# Nanobody variants against ribosomal protein bS6

The target is the bacterial small ribosomal subunit protein bS6.

Target sequence: MTNLYEVLFIVPPTLTDDSYKELSDKIKSTIENKHESEIVKFEEWANRKLAYTINNHKNGKYYLLETKCSPTCIKEVELILSFEKTSVLRFLIDKIAEKKVAK

Starting nanobody, numbered sequentially: EVQLVESGGGVVQPGRSLRLSCAASGFTLGSYRMHWVRQAPGKGLEWIGNINAEGRTTYNPSLKSLVTISRDDSTNTLYLQMNSLRAEDTAIYYCARGFFLSIDEMFFPYWGKGTLVTVSS

Co-folded model of the target and the binder:
């Protein structure tokens, strides 16, 4: 059974393009190698003007991953993120629930 | 497109209660973790709390006894009930979809424009 997940992870602003590509490729292949899995969105979230939470580049670059995958698959992604101590400063994973649409 | 519109702010006397609303469009509000935050004049952003898809609420410990977050899935609306209002509760109140990491680090891709609450003594 697959669920929809929203993943935020934060990398150092000084992370090299090569290191980011290695991290992102590992995450993508982990998801794409699973049956019925789909990456819906995987992008650097460009800062909007938020009051005080628009972080300067000193706090890192923020990436948003939205993916449809199994609970086992998302646990593998979580493991990748937790193991990448020099590349991932922090991360959070939320499950997106299916709800009836309000009219 | 995702939109969030807060309402219900205004001038209230200390000790009174007030309920704020946040109307969501472009997504099913109850599917996502939703937050209330506020910004007092000259201060940084203060996280009030959130409600997850299952309806479980989590609050800033300093505000826990004074606030209640709820939602109505049938109207796609988020609520903030505030009781025993004090002058220090004067702020612009925002609803947001996103992530709370810590008091000093929040990431909200989607915010409303805010609603002003003024508590005059």
């Amino acid at each position: 059974m697959t669920n929809l997940y929203e993943v935020l992870f934060i990398v150092p602003p000084t992370l090299t393009d090569d290191s980011y590509k290695e991290l992102s490729d590992k995450i993508k292949s982990t998801i794409e190698n699973k049956h019925e899995s789909e990456i819906v969105k995987f992008e650097e979230w460009a800062n909007r003007k938020l009051a005080y939470t628009i972080n300067n580049h000193k706090n890192g670059k923020y990436y948003l991953l939205e993916t449809k995958c199994s609970p086992t698959c998302i646990k593998e992604v979580e493991l990748i993120l937790s193991f990448e101590k020099t590349s991932v400063l922090r991360f959070l994973i939320d499950k997106i629930a299916e709800k009836k649409v309000a009219k | 497109e995702v939109q969030l519109v807060e309402s219900g702010g205004g001038v209230v006397q200390p000790g009174r209660s007030l309920r704020l609303s946040c109307a969501a469009s472009g997504f099913t509000l109850g599917s996502y973790r939703m937050h209330w935050v506020r910004q007092a004049p000259g201060k940084g952003l203060e996280w009030i709390g959130n409600i997850n898809a299952e309806g479980r609420t989590t609050y800033n410990p300093s505000l826990k006894s004074l606030v209640t977050i709820s939602r109505d899935d049938s109207t796609n609306t988020l609520y903030l009930q505030m009781n025993s209002l004090r002058a220090e509760d004067t702020a612009i109140y925002y609803c947001a979809r996103g992530f709370f990491l810590s008091i000093d680090e929040m990431f909200f891709p989607y915010w409303g424009k805010g609603t002003l609450v003024t508590v005059s003594s």

All structures and effects of substitutions described here are computed predictions, not measurements.

## F108->W and Y110->H

In the binder's CDR3 loop, F108 grazes target L50, and Y110 grazes target K41, W45 and R48. If we make F108->W and Y110->H, do we lose affinity?

Result: No, predicted affinity is kept, and the start remains the current lead. W108 meets target Y52, but the binder shifts and its R33 loses a salt bridge to target D94, perhaps cancelling any gain.

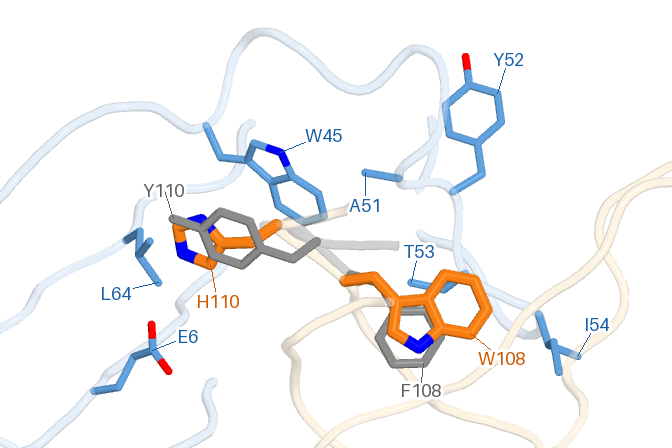
F108->W and Y110->H near target W45 and Y52, with old side chains gray, new ones orange and target residues blue. Here and below, any dashes link polar atoms that lie close in one sampled model; the discussion ignores those that don't recur across predictions.

## G98->R and F108->Y

CDR3's G98 has no steady contact, while F108 brushes target L50. With G98->R and F108->Y, is binding stronger or weaker?

Result: Far weaker in the prediction, with no reliable placement. Arginine may not fit where glycine sits.

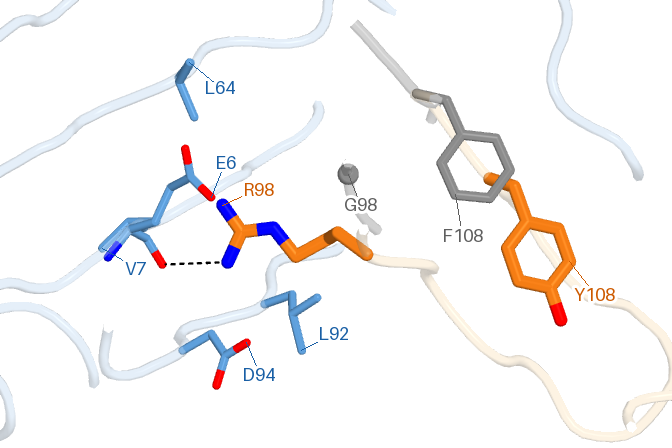
G98->R and F108->Y, with target E6, L92 and D94.

## R33->K and E105->W

CDR1's R33 pairs with target D94. CDR3's E105 forms a salt bridge with target R90 and a hydrogen bond with target Y62. Do R33->K and E105->W hurt binding?

Result: No, modelled binding is essentially unchanged, and neither is kept. K33 preserves its salt bridge, and W105 covers target L8, I10, R90 and L92, possibly offsetting the lost polar bonds.

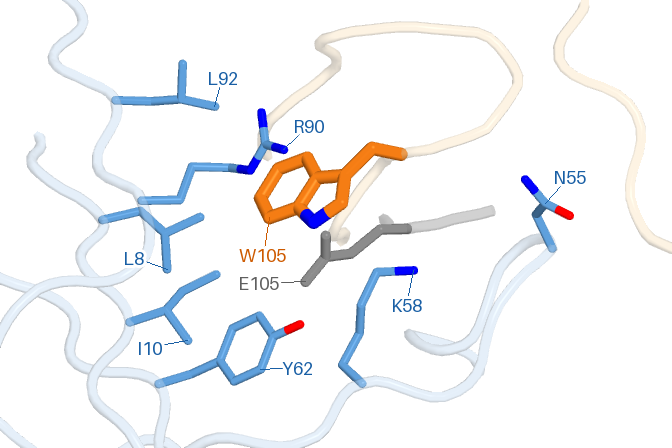
E105->W beside target L8, I10, R90 and L92.

## E105->F and P109->L

Binder E105 bonds to target Y62 and R90. CDR3's P109 rests against target W45, its backbone bonding to target R48. Do E105->F and P109->L cost affinity?

Result: No, predicted affinity rises, and this mutant becomes the current lead. F105 lies against target R90 and L92, while L109 reaches target W45 and L64. Fuller hydrophobic contact probably helps, though neither substitution is tested alone.

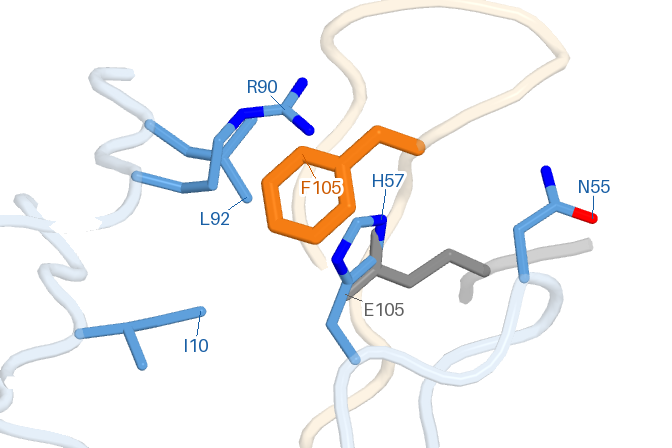
E105->F near target R90 and L92, with the earlier binder overlaid on the mutant's pose.

## F107->W and L109->K

CDR3's F107 contacts target L8, W45, A51, T53 and Y62, and L109 touches target W45 and L64. Do F107->W and L109->K make binding stronger or weaker?

Result: Weaker, as modelled. W107 loses target A51, while K109 keeps leucine's partners and pairs with target E6. That salt bridge may not repay the cost of burying a charge.

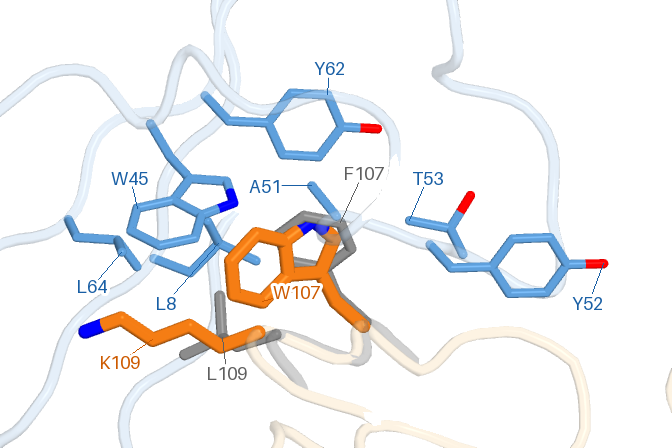
F107->W and L109->K among target W45, Y62 and L64.

## S31->L and L109->E

CDR1's S31 hydrogen-bonds to target A97's backbone, and binder L109 sits against target W45 and L64. Do S31->L and L109->E hurt binding?

Result: Yes, predicted binding suffers greatly, and no dependable pose emerges. Glutamate probably suits neither the hydrophobic patch nor nearby target E6, and leucine lacks serine's hydrogen-bonding hydroxyl.

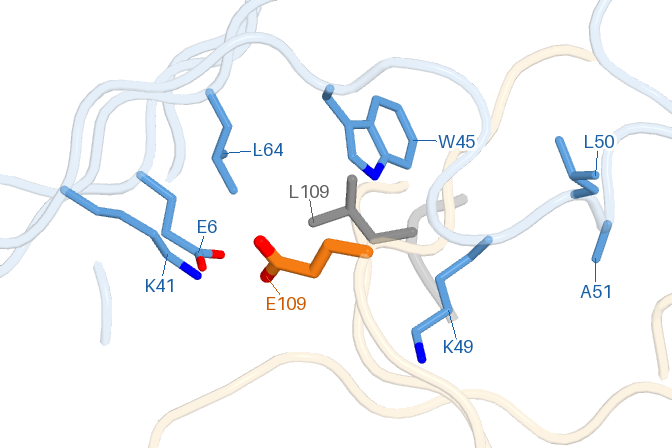
L109->E near target E6, W45 and L64.

## G98->A and L109->V

Binder G98 skims target D94, while L109 spans target W45 and L64. If we make G98->A and L109->V, do we lose affinity?

Result: Yes, computed affinity falls sharply. A98 still skims target D94, but V109 misses target L64 and binder Y110 loses target W45. Valine may be too short, and alanine may strain the loop.

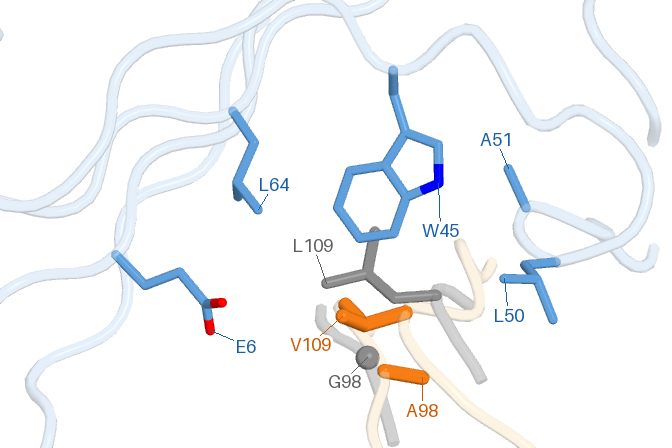
L109->V and G98->A, with target W45 and L64.

## F108->M and L109->N

Binder F108 touches target I54 and shares a backbone hydrogen bond with target Y52, while L109 contacts target W45 and L64. Is binding stronger or weaker after F108->M and L109->N?

Result: Much weaker by prediction, with the pose uncertain. Polar asparagine is probably a poor match for leucine's hydrophobic neighbours.

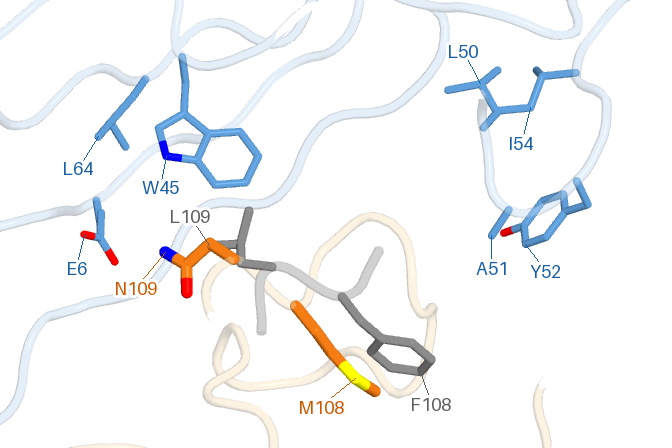
L109->N and F108->M near target W45, Y52 and L64.

## F99->L, F108->S and Y110->F

CDR3's F99 nestles among target strand residues E6, V7, L8, L64, L92 and D94. F108 contacts target Y52 and I54, and Y110 meets target W45 and L50. Do F99->L, F108->S and Y110->F hurt binding?

Result: Yes, severely, in a prediction that yields no trustworthy complex. Removing two aromatic rings may sacrifice too much contact.

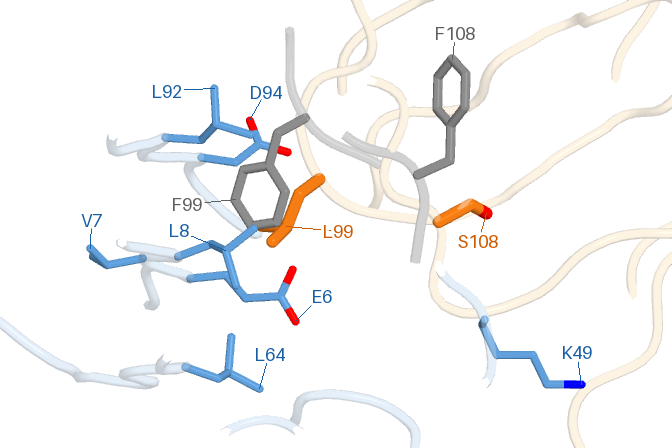
F99->L and F108->S, with target L8, L64 and L92.

## F99->I, F105->S and F107->I

Binder F99 lies across the target's strands, F105 touches target R90 and L92, and F107's partners include target W45 and Y62. Do we lose affinity with F99->I, F105->S and F107->I?

Result: Yes, predicted affinity falls. S105 hydrogen-bonds to target R90, but I99 loses target V7, L64 and D94, and I107 loses target W45 and A51. The isoleucines seem to cover too little surface.

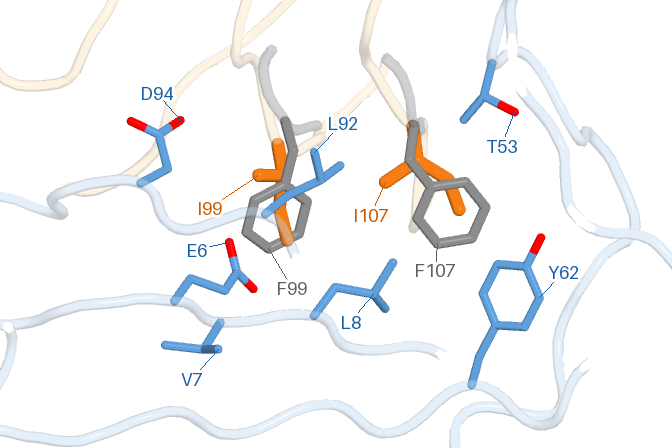
F107->I and F99->I against target L8, Y62 and L92.

## F99->Y and I103->L

Binder F99 sits among target L8, L64 and L92, whereas CDR3's I103 only brushes target N55. Which describes binding with F99->Y and I103->L, stronger or weaker?

Result: Far weaker, as computed, without a reliable pose. Tyrosine's hydroxyl may be hard to accommodate among those leucines.

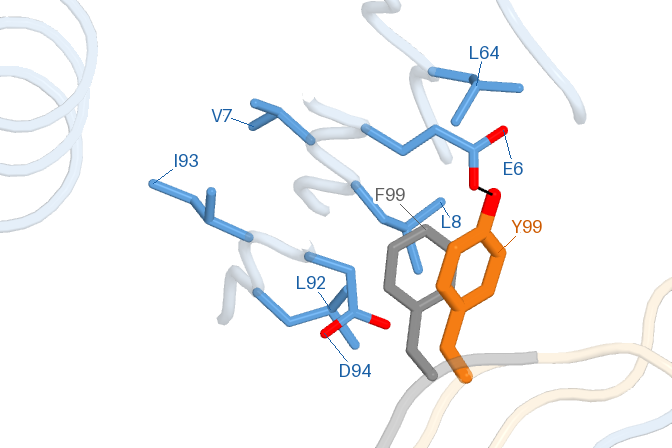
F99->Y among target L8, L64 and L92.

## R33->S, F99->M and F108->Y

Binder R33 pairs with target D94, F99 covers the target's strands, and F108 contacts target Y52 and I54. Do R33->S, F99->M and F108->Y hurt binding?

Result: Yes, modelled binding weakens. S33 gives up the salt bridge, M99 loses target V7 and L64, and Y108 makes only glancing contacts. Any of these losses could contribute.

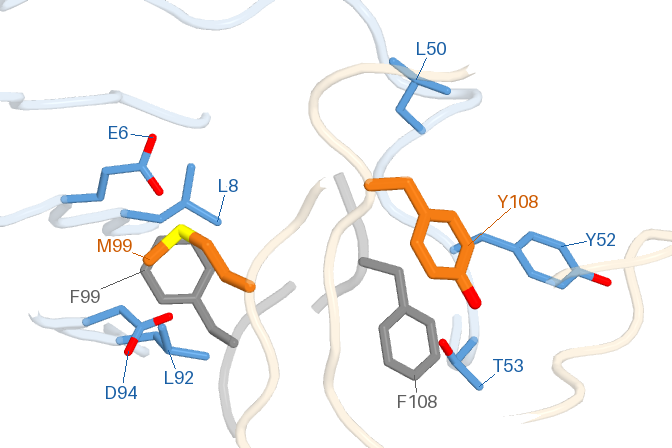
F99->M and F108->Y, with target L8, Y52 and L92.

## T28->W and F105->Q

CDR1's T28 grazes target K99 and V101, while binder F105 leans on target R90 and L92. If we make T28->W and F105->Q, do we lose affinity?

Result: No, we gain predicted affinity, making this the current lead. W28 lies along target K99 and binder A53 meets target I96, while Q105 merely skims target L92. Tryptophan against lysine's long chain may outweigh the lost phenylalanine contacts.

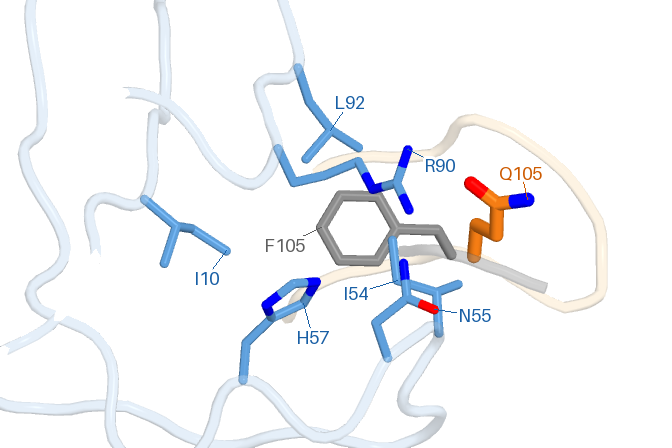
F105->Q near target R90 and L92.

## A53->L, E54->Y and F99->K

In CDR2, A53 touches target I96 and E54 pairs with target K95. Binder F99 occupies the target's leucine patch. Do A53->L, E54->Y and F99->K leave binding stronger or weaker?

Result: Predicted binding is far weaker, with no credible placement. Burying lysine and removing a salt bridge are both plausible causes.

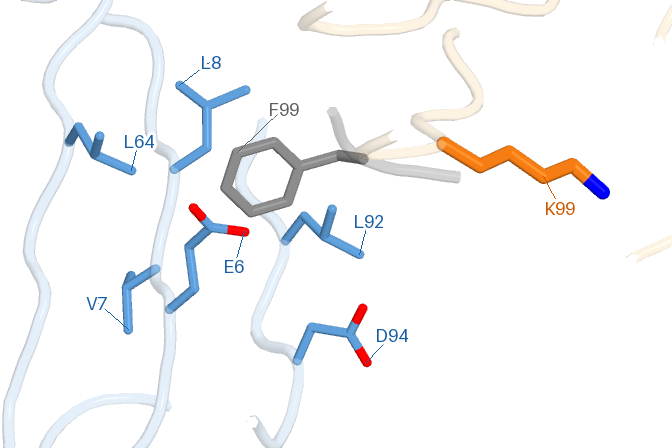
F99->K among target E6, L8, L64 and L92.

## R33->Y, R97->Y and F108->W

Binder R33 and CDR3's R97 form salt bridges with target D94 and E6 respectively, and F108 now just brushes target A51. Do R33->Y, R97->Y and F108->W hurt binding?

Result: Yes, computed binding drops steeply, and the pose is unresolved. Neutral tyrosines probably cannot replace the two charge pairs.

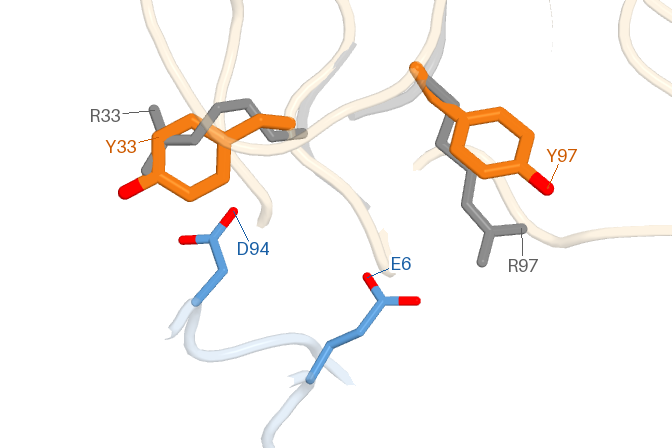
R33->Y and R97->Y, overlaid on the earlier pose, beside target D94 and E6.

## L101->M, I103->E and F107->Q

In CDR3, L101 touches target L92, I103 has no steady partner, and F107 contacts target L8 and Y62. Do L101->M, I103->E and F107->Q cost affinity?

Result: No, expected affinity improves, and this mutant becomes the current lead. M101 and Q107 retain those contacts, and E103 stays free. The binder shifts, with Q107 and the M106 backbone hydrogen-bonding to target R90, and framework L45 and W111 meeting target I54. These additions may explain the gain.

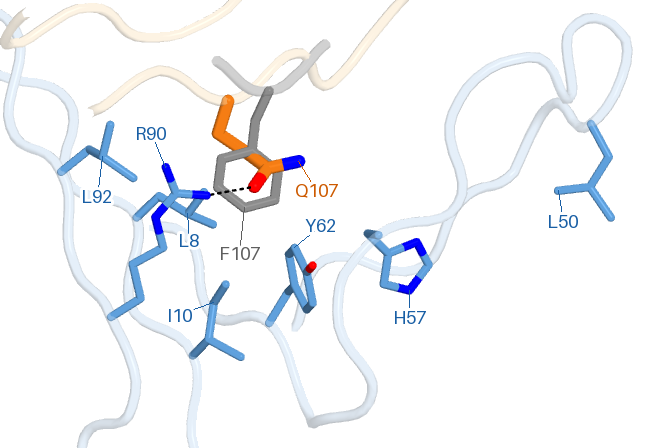
F107->Q beside target L8, Y62 and R90.

## Y32->R and F99->L

CDR1's Y32 rests against target E6 and I96, and binder F99 spans the target's strands. With Y32->R and F99->L, is binding stronger or weaker?

Result: Much weaker, as predicted. R32 pairs with target E6 and E66, but L99 scarcely reaches target L92. The binder shifts, bringing its F100 onto the strands and losing bonds to target K95 and A97. The new contacts apparently cannot replace F99's ring.

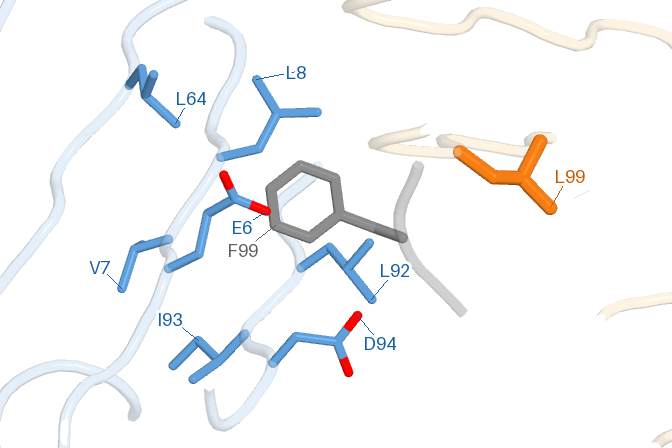
F99->L near target L8, L64 and L92.

## S31->Y and R97->K

Binder S31 bonds to target A97 through both backbone and side chain, and R97 pairs with target E6. Do S31->Y and R97->K hurt binding?

Result: Yes, modelled binding is far weaker. Y31 keeps only the backbone bond and contacts target K99, which binder W28 loses. K97 loses the salt bridge, perhaps because lysine is shorter, and binder Q107 lets go of target R90.

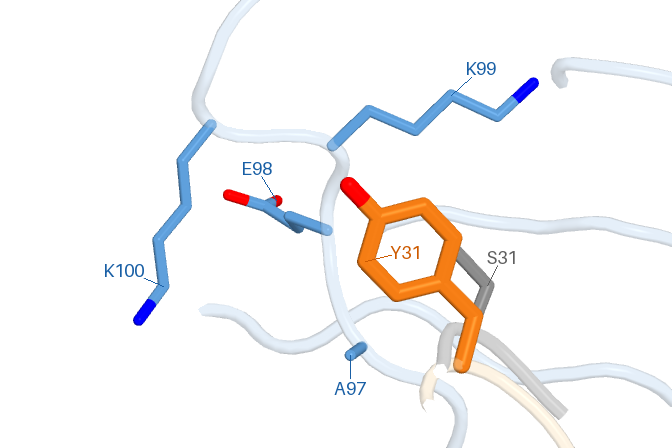
S31->Y beside target A97 and K99.

## Which design ranks highest?

The best design carries T28->W, L101->M, I103->E, E105->Q (by way of phenylalanine), F107->Q and P109->L. It is predicted to bind far better than the start, with a confidently modelled interface.

Final sequence: EVQLVESGGGVVQPGRSLRLSCAASGFWLGSYRMHWVRQAPGKGLEWIGNINAEGRTTYNPSLKSLVTISRDDSTNTLYLQMNSLRAEDTAIYYCARGFFMSEDQMQFLYWGKGTLVTVSS

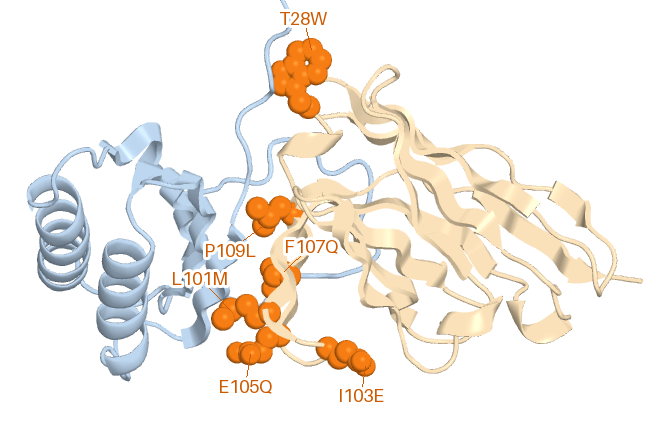
The final complex, with the target pale blue, the binder pale orange and side chains that differ from the start as orange spheres.

## What does this target want from a binder?

Substitutions always come in groups here, so each position's role is an inference. The predictions favor phenylalanine at binder position 99, over target L8, L64 and L92, and leucine at 109, against target W45 and L64. Around this core, they favor binder R97 facing target E6, a positive charge at 33 facing target D94, and S31 bonding to the target's backbone. Gains also accompany binder W28 beside target K99 and binder Q107 beside target R90, while position 105 accepts varied side chains.

The predictions argue against replacing binder F99, enlarging G98, removing the positive charges at 33 and 97, or putting a short, polar or charged residue at 109.